The surface our binder covers is a patch of strands and loops with a little helix at its edge, mixing glutamates, arginines and hydrophobic side chains. It belongs to a TIGR02450 family Trp-rich protein from Pseudomonadota.

Here is the target: MDAMTTKPAPVPRLSPRKLRLSKWTAVAPSNKEKHFLVVELVEPVREGGVVEEIVLEAVHSRRRQTMPWRALTDAASWRQGWL

And here is our starting antibody Fv: VH: EVQLVQSGAEVKKPGASVKVSCKASGYTFTSYYMHWVRQAPGQGLEWIGGINPEDGETKYRRKFQGRVTMTADTSTSTVYMELSSLRSEDTAVYYCTRGTPTKSSSALFYWGQGTLVTVSS VL: DVQVTQSPSSLSASVGDRVTITCRSSQSYYPGPFYSGVSWYLHKPGKAPQLLIYGANFRASGVPDRFSGSGSGTDFTLTISSLQPEDFATYYCLQTYSGTFTFGQGTKVEIK

Here is the predicted structure of the unmutated complex.
């Protein structure tokens, strides 16, 4: 197997400062939770630090979870928009 | 920098009450749940309860309901936990810990240094 | 209240070993792959607990990549791929149901 000739697919570039109110679709939805909205950005732990976490809300259930925003870059799990 | 600084160690007799404080800094105090967790000698971690500092809403573990009161003072960014009718089993290190943003699912991201409460007869 | 059981309660291991700890709850309180109610903590005597994993599988900032989490529903796992001297500690999982929190009883990892 020649791993040296395969490049990883480009990771989608997200700006965490622009994620608030962005729309997302779970690729493999469960419990009727397919569409999601970023409702908050979590304040950085250190002054002057970067946003690491967001609050994602399932549109159907209104259930909210805190997660790293970089998890949204996994195309096997997430697609941008409500599809 | 997020800091949670707790009040000092306490020694109490059975039947008394104790009030532990936790002063927060480095973040928007009212935007995050604050929780209290204890560890008695030789035992594991035990969640006591949590408070939403913005509106003062609390949830307590059932075994502490009726004995614990949590309050928040937004003017000083300080949360308090008062435990009454103390018994020797309440001897423990008590931690405040900052949770997730309010109305979100929870993990305990940042912890105070702990406060030893000793209950002895 | 939800009951949460860790397994094993203790284990002895050598530096370099792969260690696996499980956490089981009496109820699934978060259906779906994106549930964030399961978190894992490291605790050493005299120190505050330290968050390792949240949302079942997300490493907290600064946590080494030898720590990983997995699982869903009622069954969750913390794995340490290659145990280091600083990893001898007690480990706890934490689960949430209806706004209340339940720790597992802990798993003490001791040096062999």

Binder residues carry HC or LC, for heavy or light chain, and unlabelled residues are the target's. Numbering runs sequentially along each chain. Every structure and outcome here is computed, so we are discussing predicted binding, with nothing measured.

## Mutant 1

We begin with HC Y32N, HC K103P and LC F34E, and get a large predicted loss. Two rings disappear: HC Y32 lay against V42 and E43, and LC F34 against S77 and W78. With no reliable structure for the mutant, we cannot assign blame.

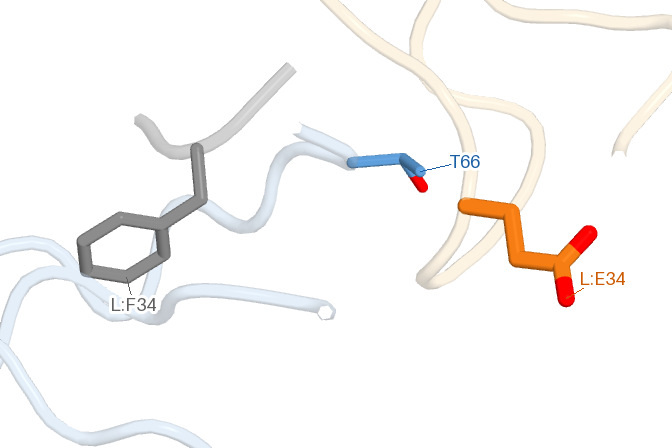
LC F34E near T66, with the old side chain gray, the new one orange and target residues blue. These views use one predicted model apiece and draw its polar contacts as dashes; the text counts only contacts that most of the models share.

## Mutant 2

HC S104I, LC F34W and LC Y35N together bring a large predicted loss. Isoleucine lacks the hydroxyl with which HC S104 hydrogen-bonds to T66. That may contribute, although the new contacts are uncertain.

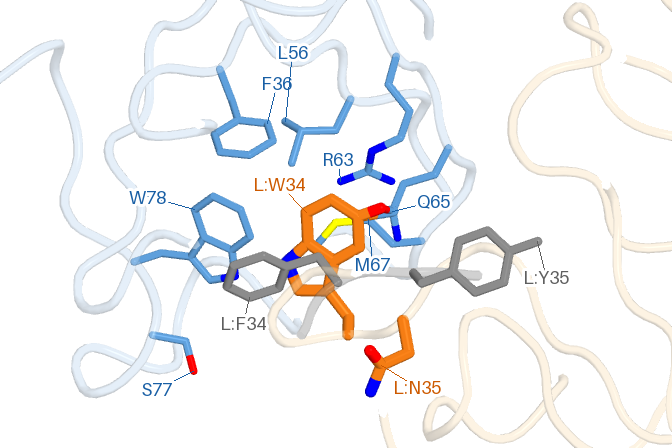
LC F34W and LC Y35N among R63, Q65, S77 and W78.

## Mutant 3

HC S31R, in CDR-H1, gives a predicted gain. The serine had no stable partner, whereas arginine forms salt bridges with E40 and E43 and a hydrogen bond to the L41 backbone. The binder shifts, losing light-chain contacts with R63 and E53, but the charge pairing apparently outweighs that. We carry this swap forward.

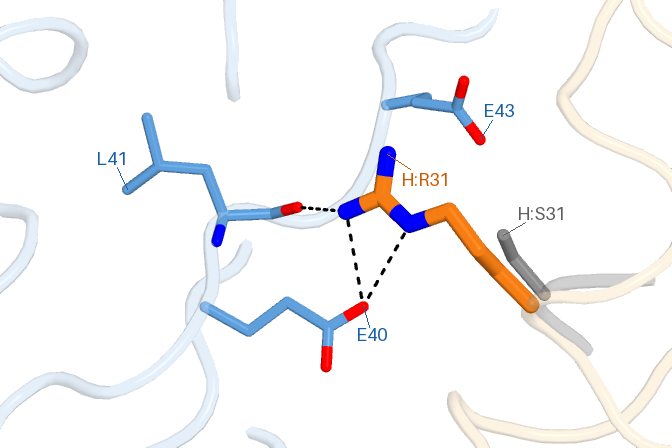
HC S31R with E40, L41 and E43.

## Mutant 4

For HC P101F, in CDR-H3, the predicted loss is large. The proline nestles against E40, V42 and V55. Phenylalanine leaves the binder without a convincing placement, perhaps because it overfills that spot or loosens the loop's shape.

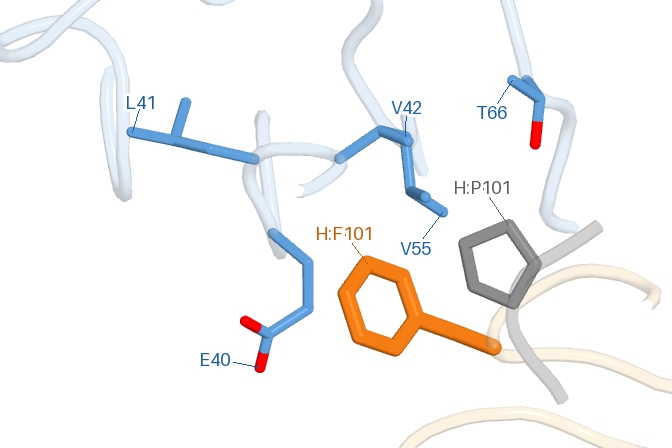
HC P101F beside E40, V42 and V55.

## Mutant 5

HC F109Y adds a hydroxyl to CDR-H3, for a predicted loss. The ring still meets E53, now hydrogen-bonds to it, and also touches V45. Other bonds appear too, but HC T28 loses E43 and HC E1 loses R46. Local improvements may be paid for elsewhere.

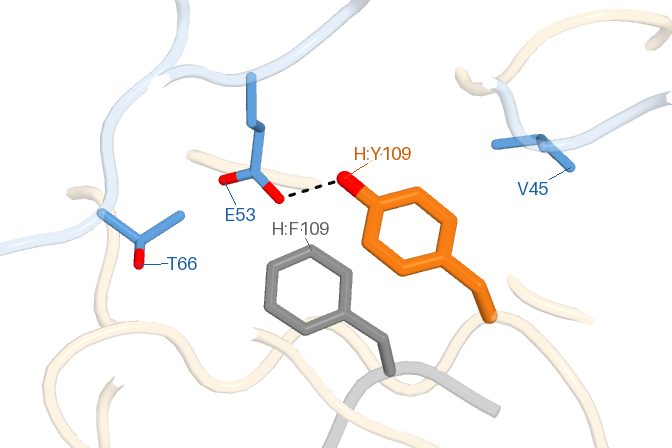
HC F109Y with V45, E53 and T66.

## Mutant 6

LC P33S and LC F34S, in CDR-L1, leave predicted binding essentially unchanged. In the best design so far, these positions only graze S30 and Q65. Both serines reach R63 as the binder shifts, while HC T28 lets go of E43. It looks like an even trade, and we keep neither swap.

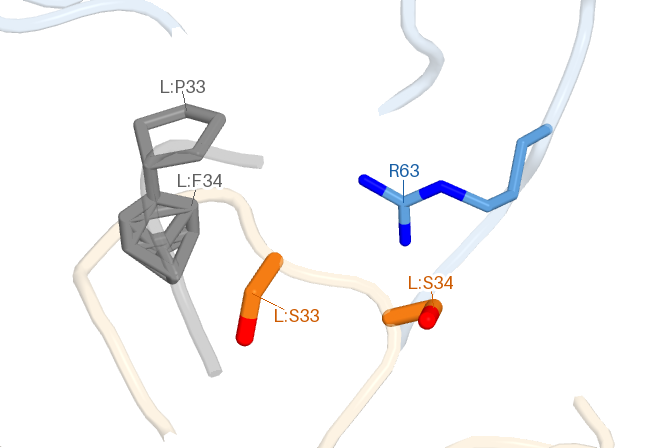
LC P33S and LC F34S with R63.

## Mutant 7

Combine HC Y32F, HC S105R and LC P33R, and we see a large predicted loss. HC Y32 gives up the hydroxyl that bonded to E43, and a bulky arginine replaces the serine running along R64 to T66. Either could matter, but the resulting arrangement is unclear.

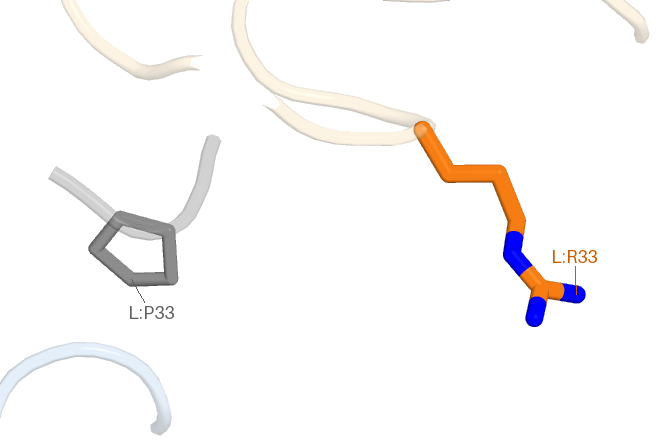
LC P33R, with no target residue near enough to draw.

## Mutant 8

HC R31L with HC K103N produces a large predicted loss and no dependable structure. HC K103 only brushed R64, so the likelier cause is that leucine cannot replace the arginine's salt bridges to E40 and E43.

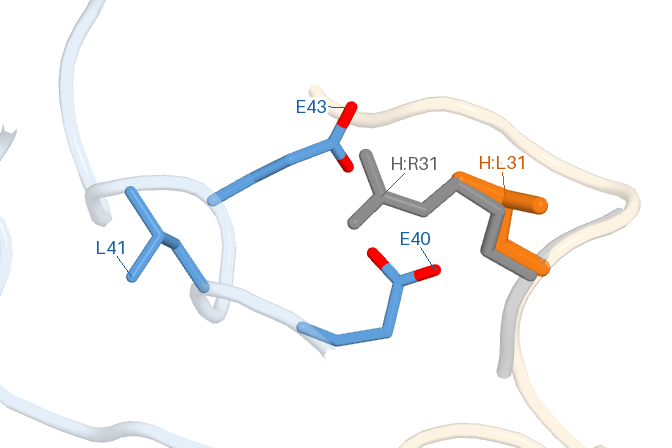
HC R31L beside E40, L41 and E43.

## Mutant 9

HC Y32N, HC K103Y and LC F34Y yield a large predicted gain. LC Y34 lies against M67, P68 and A71 and bonds through its backbone to Q65, which the phenylalanine merely skimmed. HC N32 gives up the old bonds to E43, HC Y103 finds no lasting partner, and HC T100 gains a bond to T66.

The light-chain packing is a tempting explanation, but no swap is isolated. Notice that HC Y32N also appeared in mutant 1, so its company matters. All three swaps enter the best design so far.

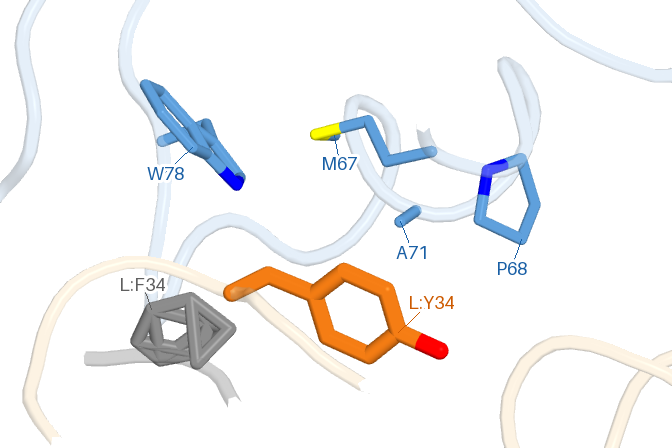
LC F34Y with M67, P68, A71 and W78.

## Mutant 10

Pairing HC R31H with HC T102E causes a large predicted loss. Histidine hardly reaches E40, so that salt bridge goes. The glutamate preserves the threonine's bonds to T66 but loses its contact with R64, and added negative charge may suit this glutamate-bearing surface poorly.

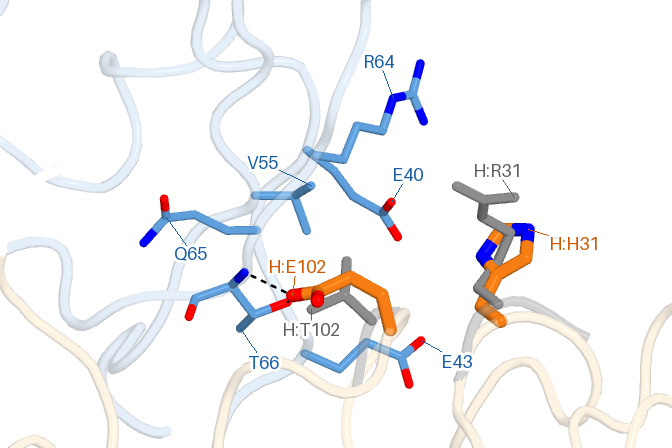
HC T102E and HC R31H with E40, E43, R64, Q65 and T66.

## Mutant 11

Next come HC T100Y and HC A107H: a large predicted loss. HC T100 bonded to T66, and HC A107 sat lightly by E53. Two rings may crowd this part of CDR-H3, though the modelled complex is too uncertain to confirm it.

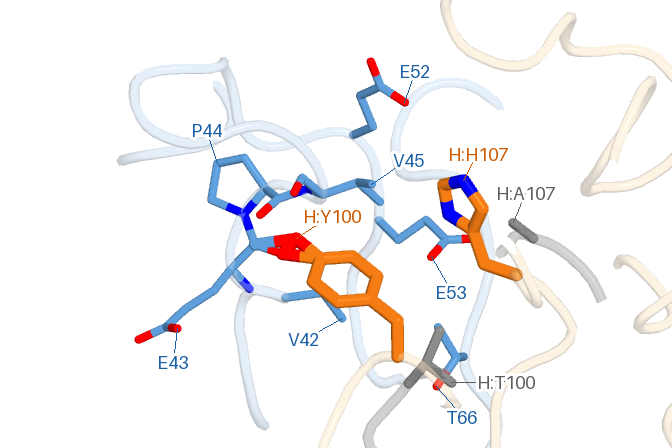
HC T100Y and HC A107H among V42, E52, E53 and T66.

## Mutant 12

With HC R98M, HC T102Q and LC S61W, we take a large predicted loss. All three positions were engaged: HC R98 with the E43 backbone, HC T102 with R64 through T66, and LC S61 with V50 and E52. Their replacements cannot be placed reliably, so the cause stays open.

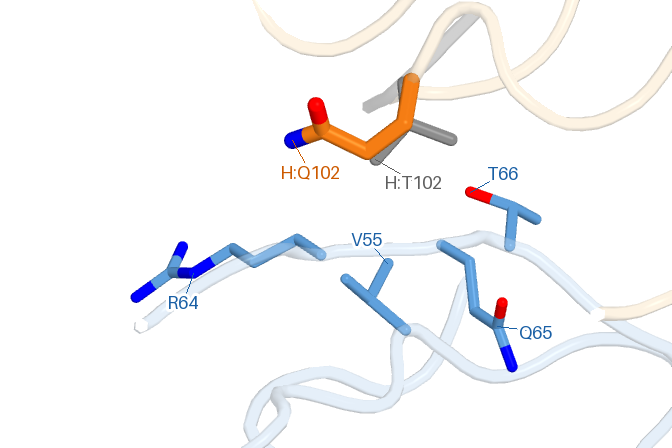
HC T102Q with V55, R64, Q65 and T66.

## Mutant 13

HC P101K, LC P33L and LC F58E lead to a large predicted loss. Charges replace the heavy-chain proline by V42 and V55 and the CDR-L2 ring on P68, R70 and A71. LC P33 had rested on A26, F36 and W78. Disrupted hydrophobic packing is plausible, but we have no trustworthy structure to check.

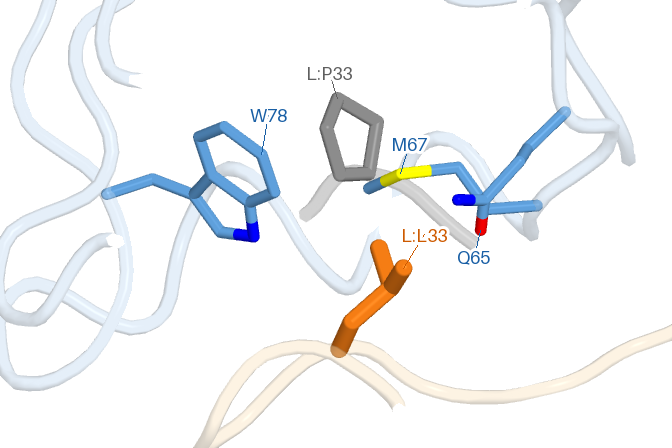
LC P33L near Q65, M67 and W78.

## Mutant 14

Try HC T102R, HC S104N and LC S61G, and the result is a large predicted loss, with the binder's position unresolved. All three remove small hydroxyl side chains. The heavy-chain pair bonded to T66, where longer replacements may fit badly.

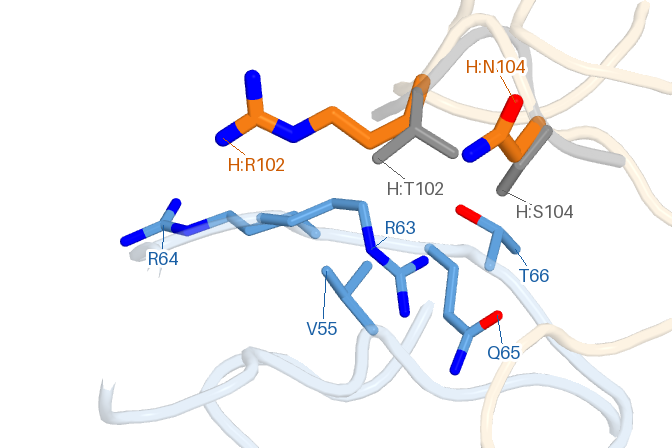
HC T102R and HC S104N beside V55 and R63 through T66.

## Mutant 15

HC R98W plus HC T102L comes out as a large predicted loss. Hydrophobic side chains replace residues that hydrogen-bonded to E43 and T66. No clear binding arrangement emerges, and losing those bonds is one possible reason.

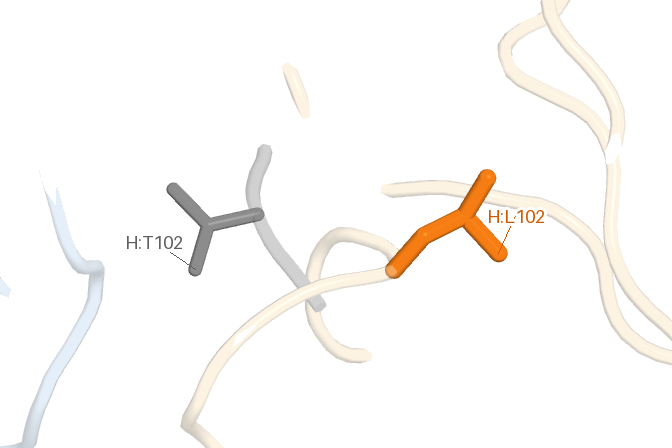
HC T102L, with no target residue within drawing range.

## Mutant 16

From LC G32Y and the framework swap LC Y54K, we get a large predicted loss. LC Y32 reaches R63, where glycine only grazed S30. Lysine forms a salt bridge with E52 but drops the tyrosine's contacts with P68 and R70. The binder also shifts and sheds heavy-chain contacts with E43 and P44, so the new charge pair seems insufficient compensation.

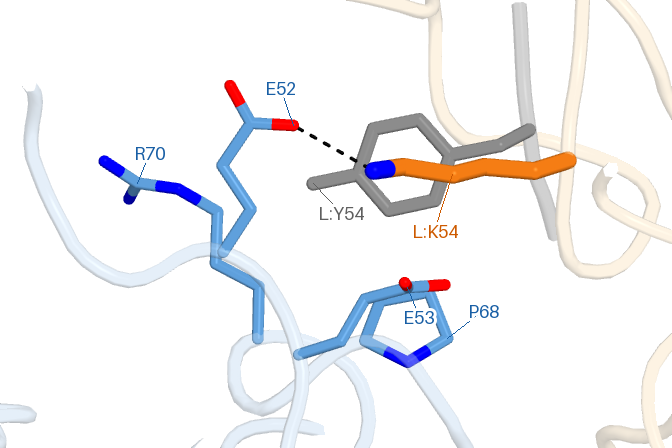
LC Y54K with E52, E53, P68 and R70.

## Mutant 17

HC Y103K, restoring the original lysine, and LC Y54L deliver a predicted gain. Neither residue at HC 103 holds a consistent contact. Leucine keeps P68 but gives up the tyrosine's bonds to E52 and R70. As the binder resettles, HC S106 bonds to E53 and HC T102 meets V55. The smaller side chain may make room for CDR-H3, although the swaps are not tested separately. We keep both.

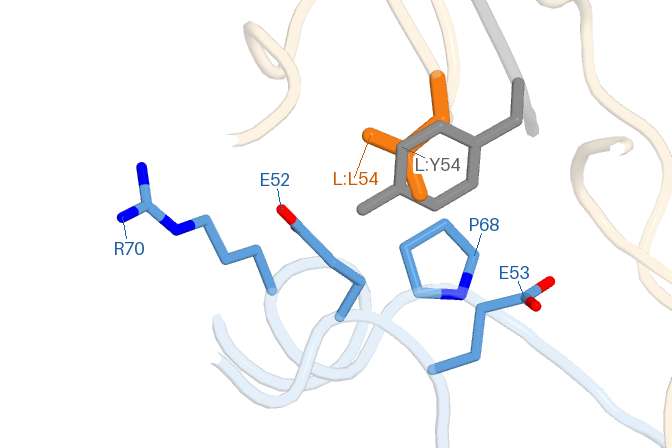
LC Y54L with E52, E53, P68 and R70.

## What this target wants

Mutant 17 is our best design overall, a large predicted gain over the start, with a confidently modelled interface. It carries HC S31R, HC Y32N, LC F34Y and LC Y54L.

Here is its sequence: VH: EVQLVQSGAEVKKPGASVKVSCKASGYTFTRNYMHWVRQAPGQGLEWIGGINPEDGETKYRRKFQGRVTMTADTSTSTVYMELSSLRSEDTAVYYCTRGTPTKSSSALFYWGQGTLVTVSS VL: DVQVTQSPSSLSASVGDRVTITCRSSQSYYPGPYYSGVSWYLHKPGKAPQLLILGANFRASGVPDRFSGSGSGTDFTLTISSLQPEDFATYYCLQTYSGTFTFGQGTKVEIK

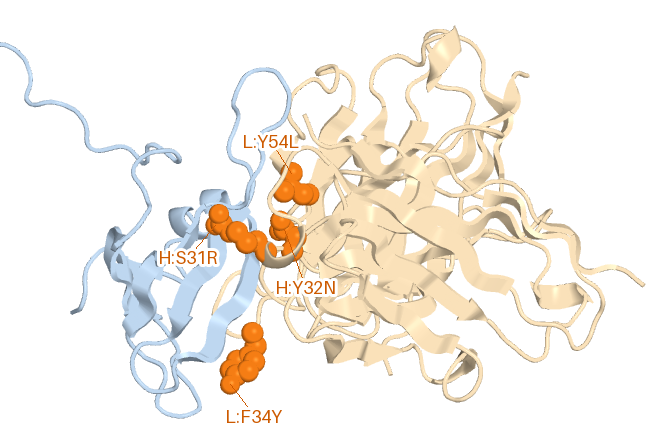
The whole final complex, target pale blue and binder pale orange, with side chains that differ from the start as orange spheres.

The predictions favor arginine at HC 31, facing E40, the one gain we can credit to a single swap. In CDR-H3 they favor compact residues: HC P101 against V42 and V55, with HC T100, T102 and S104 bonding to the target's T66. HC S106, A107 and F109 gather around the target's E53.

On the light chain, they favor hydrophobic cover for P68 from LC Y35, L54 and F58. LC P33 rests on F36 and W78, and the small LC S61 sits by V50 and E52. Tyrosine appears to suit LC 34, where it ends up hydrogen-bonding to N31, E33 and R63.

They disfavor a bulky ring at HC 101 and an added hydroxyl at HC 109. With less certainty, since those swaps come in groups, they also disfavor replacing HC R31, enlarging the small residues around T66, or putting charges against P68. For predicted binding, then, offer a positive charge to E40, small polar side chains to T66 and a hydrophobic surface to P68.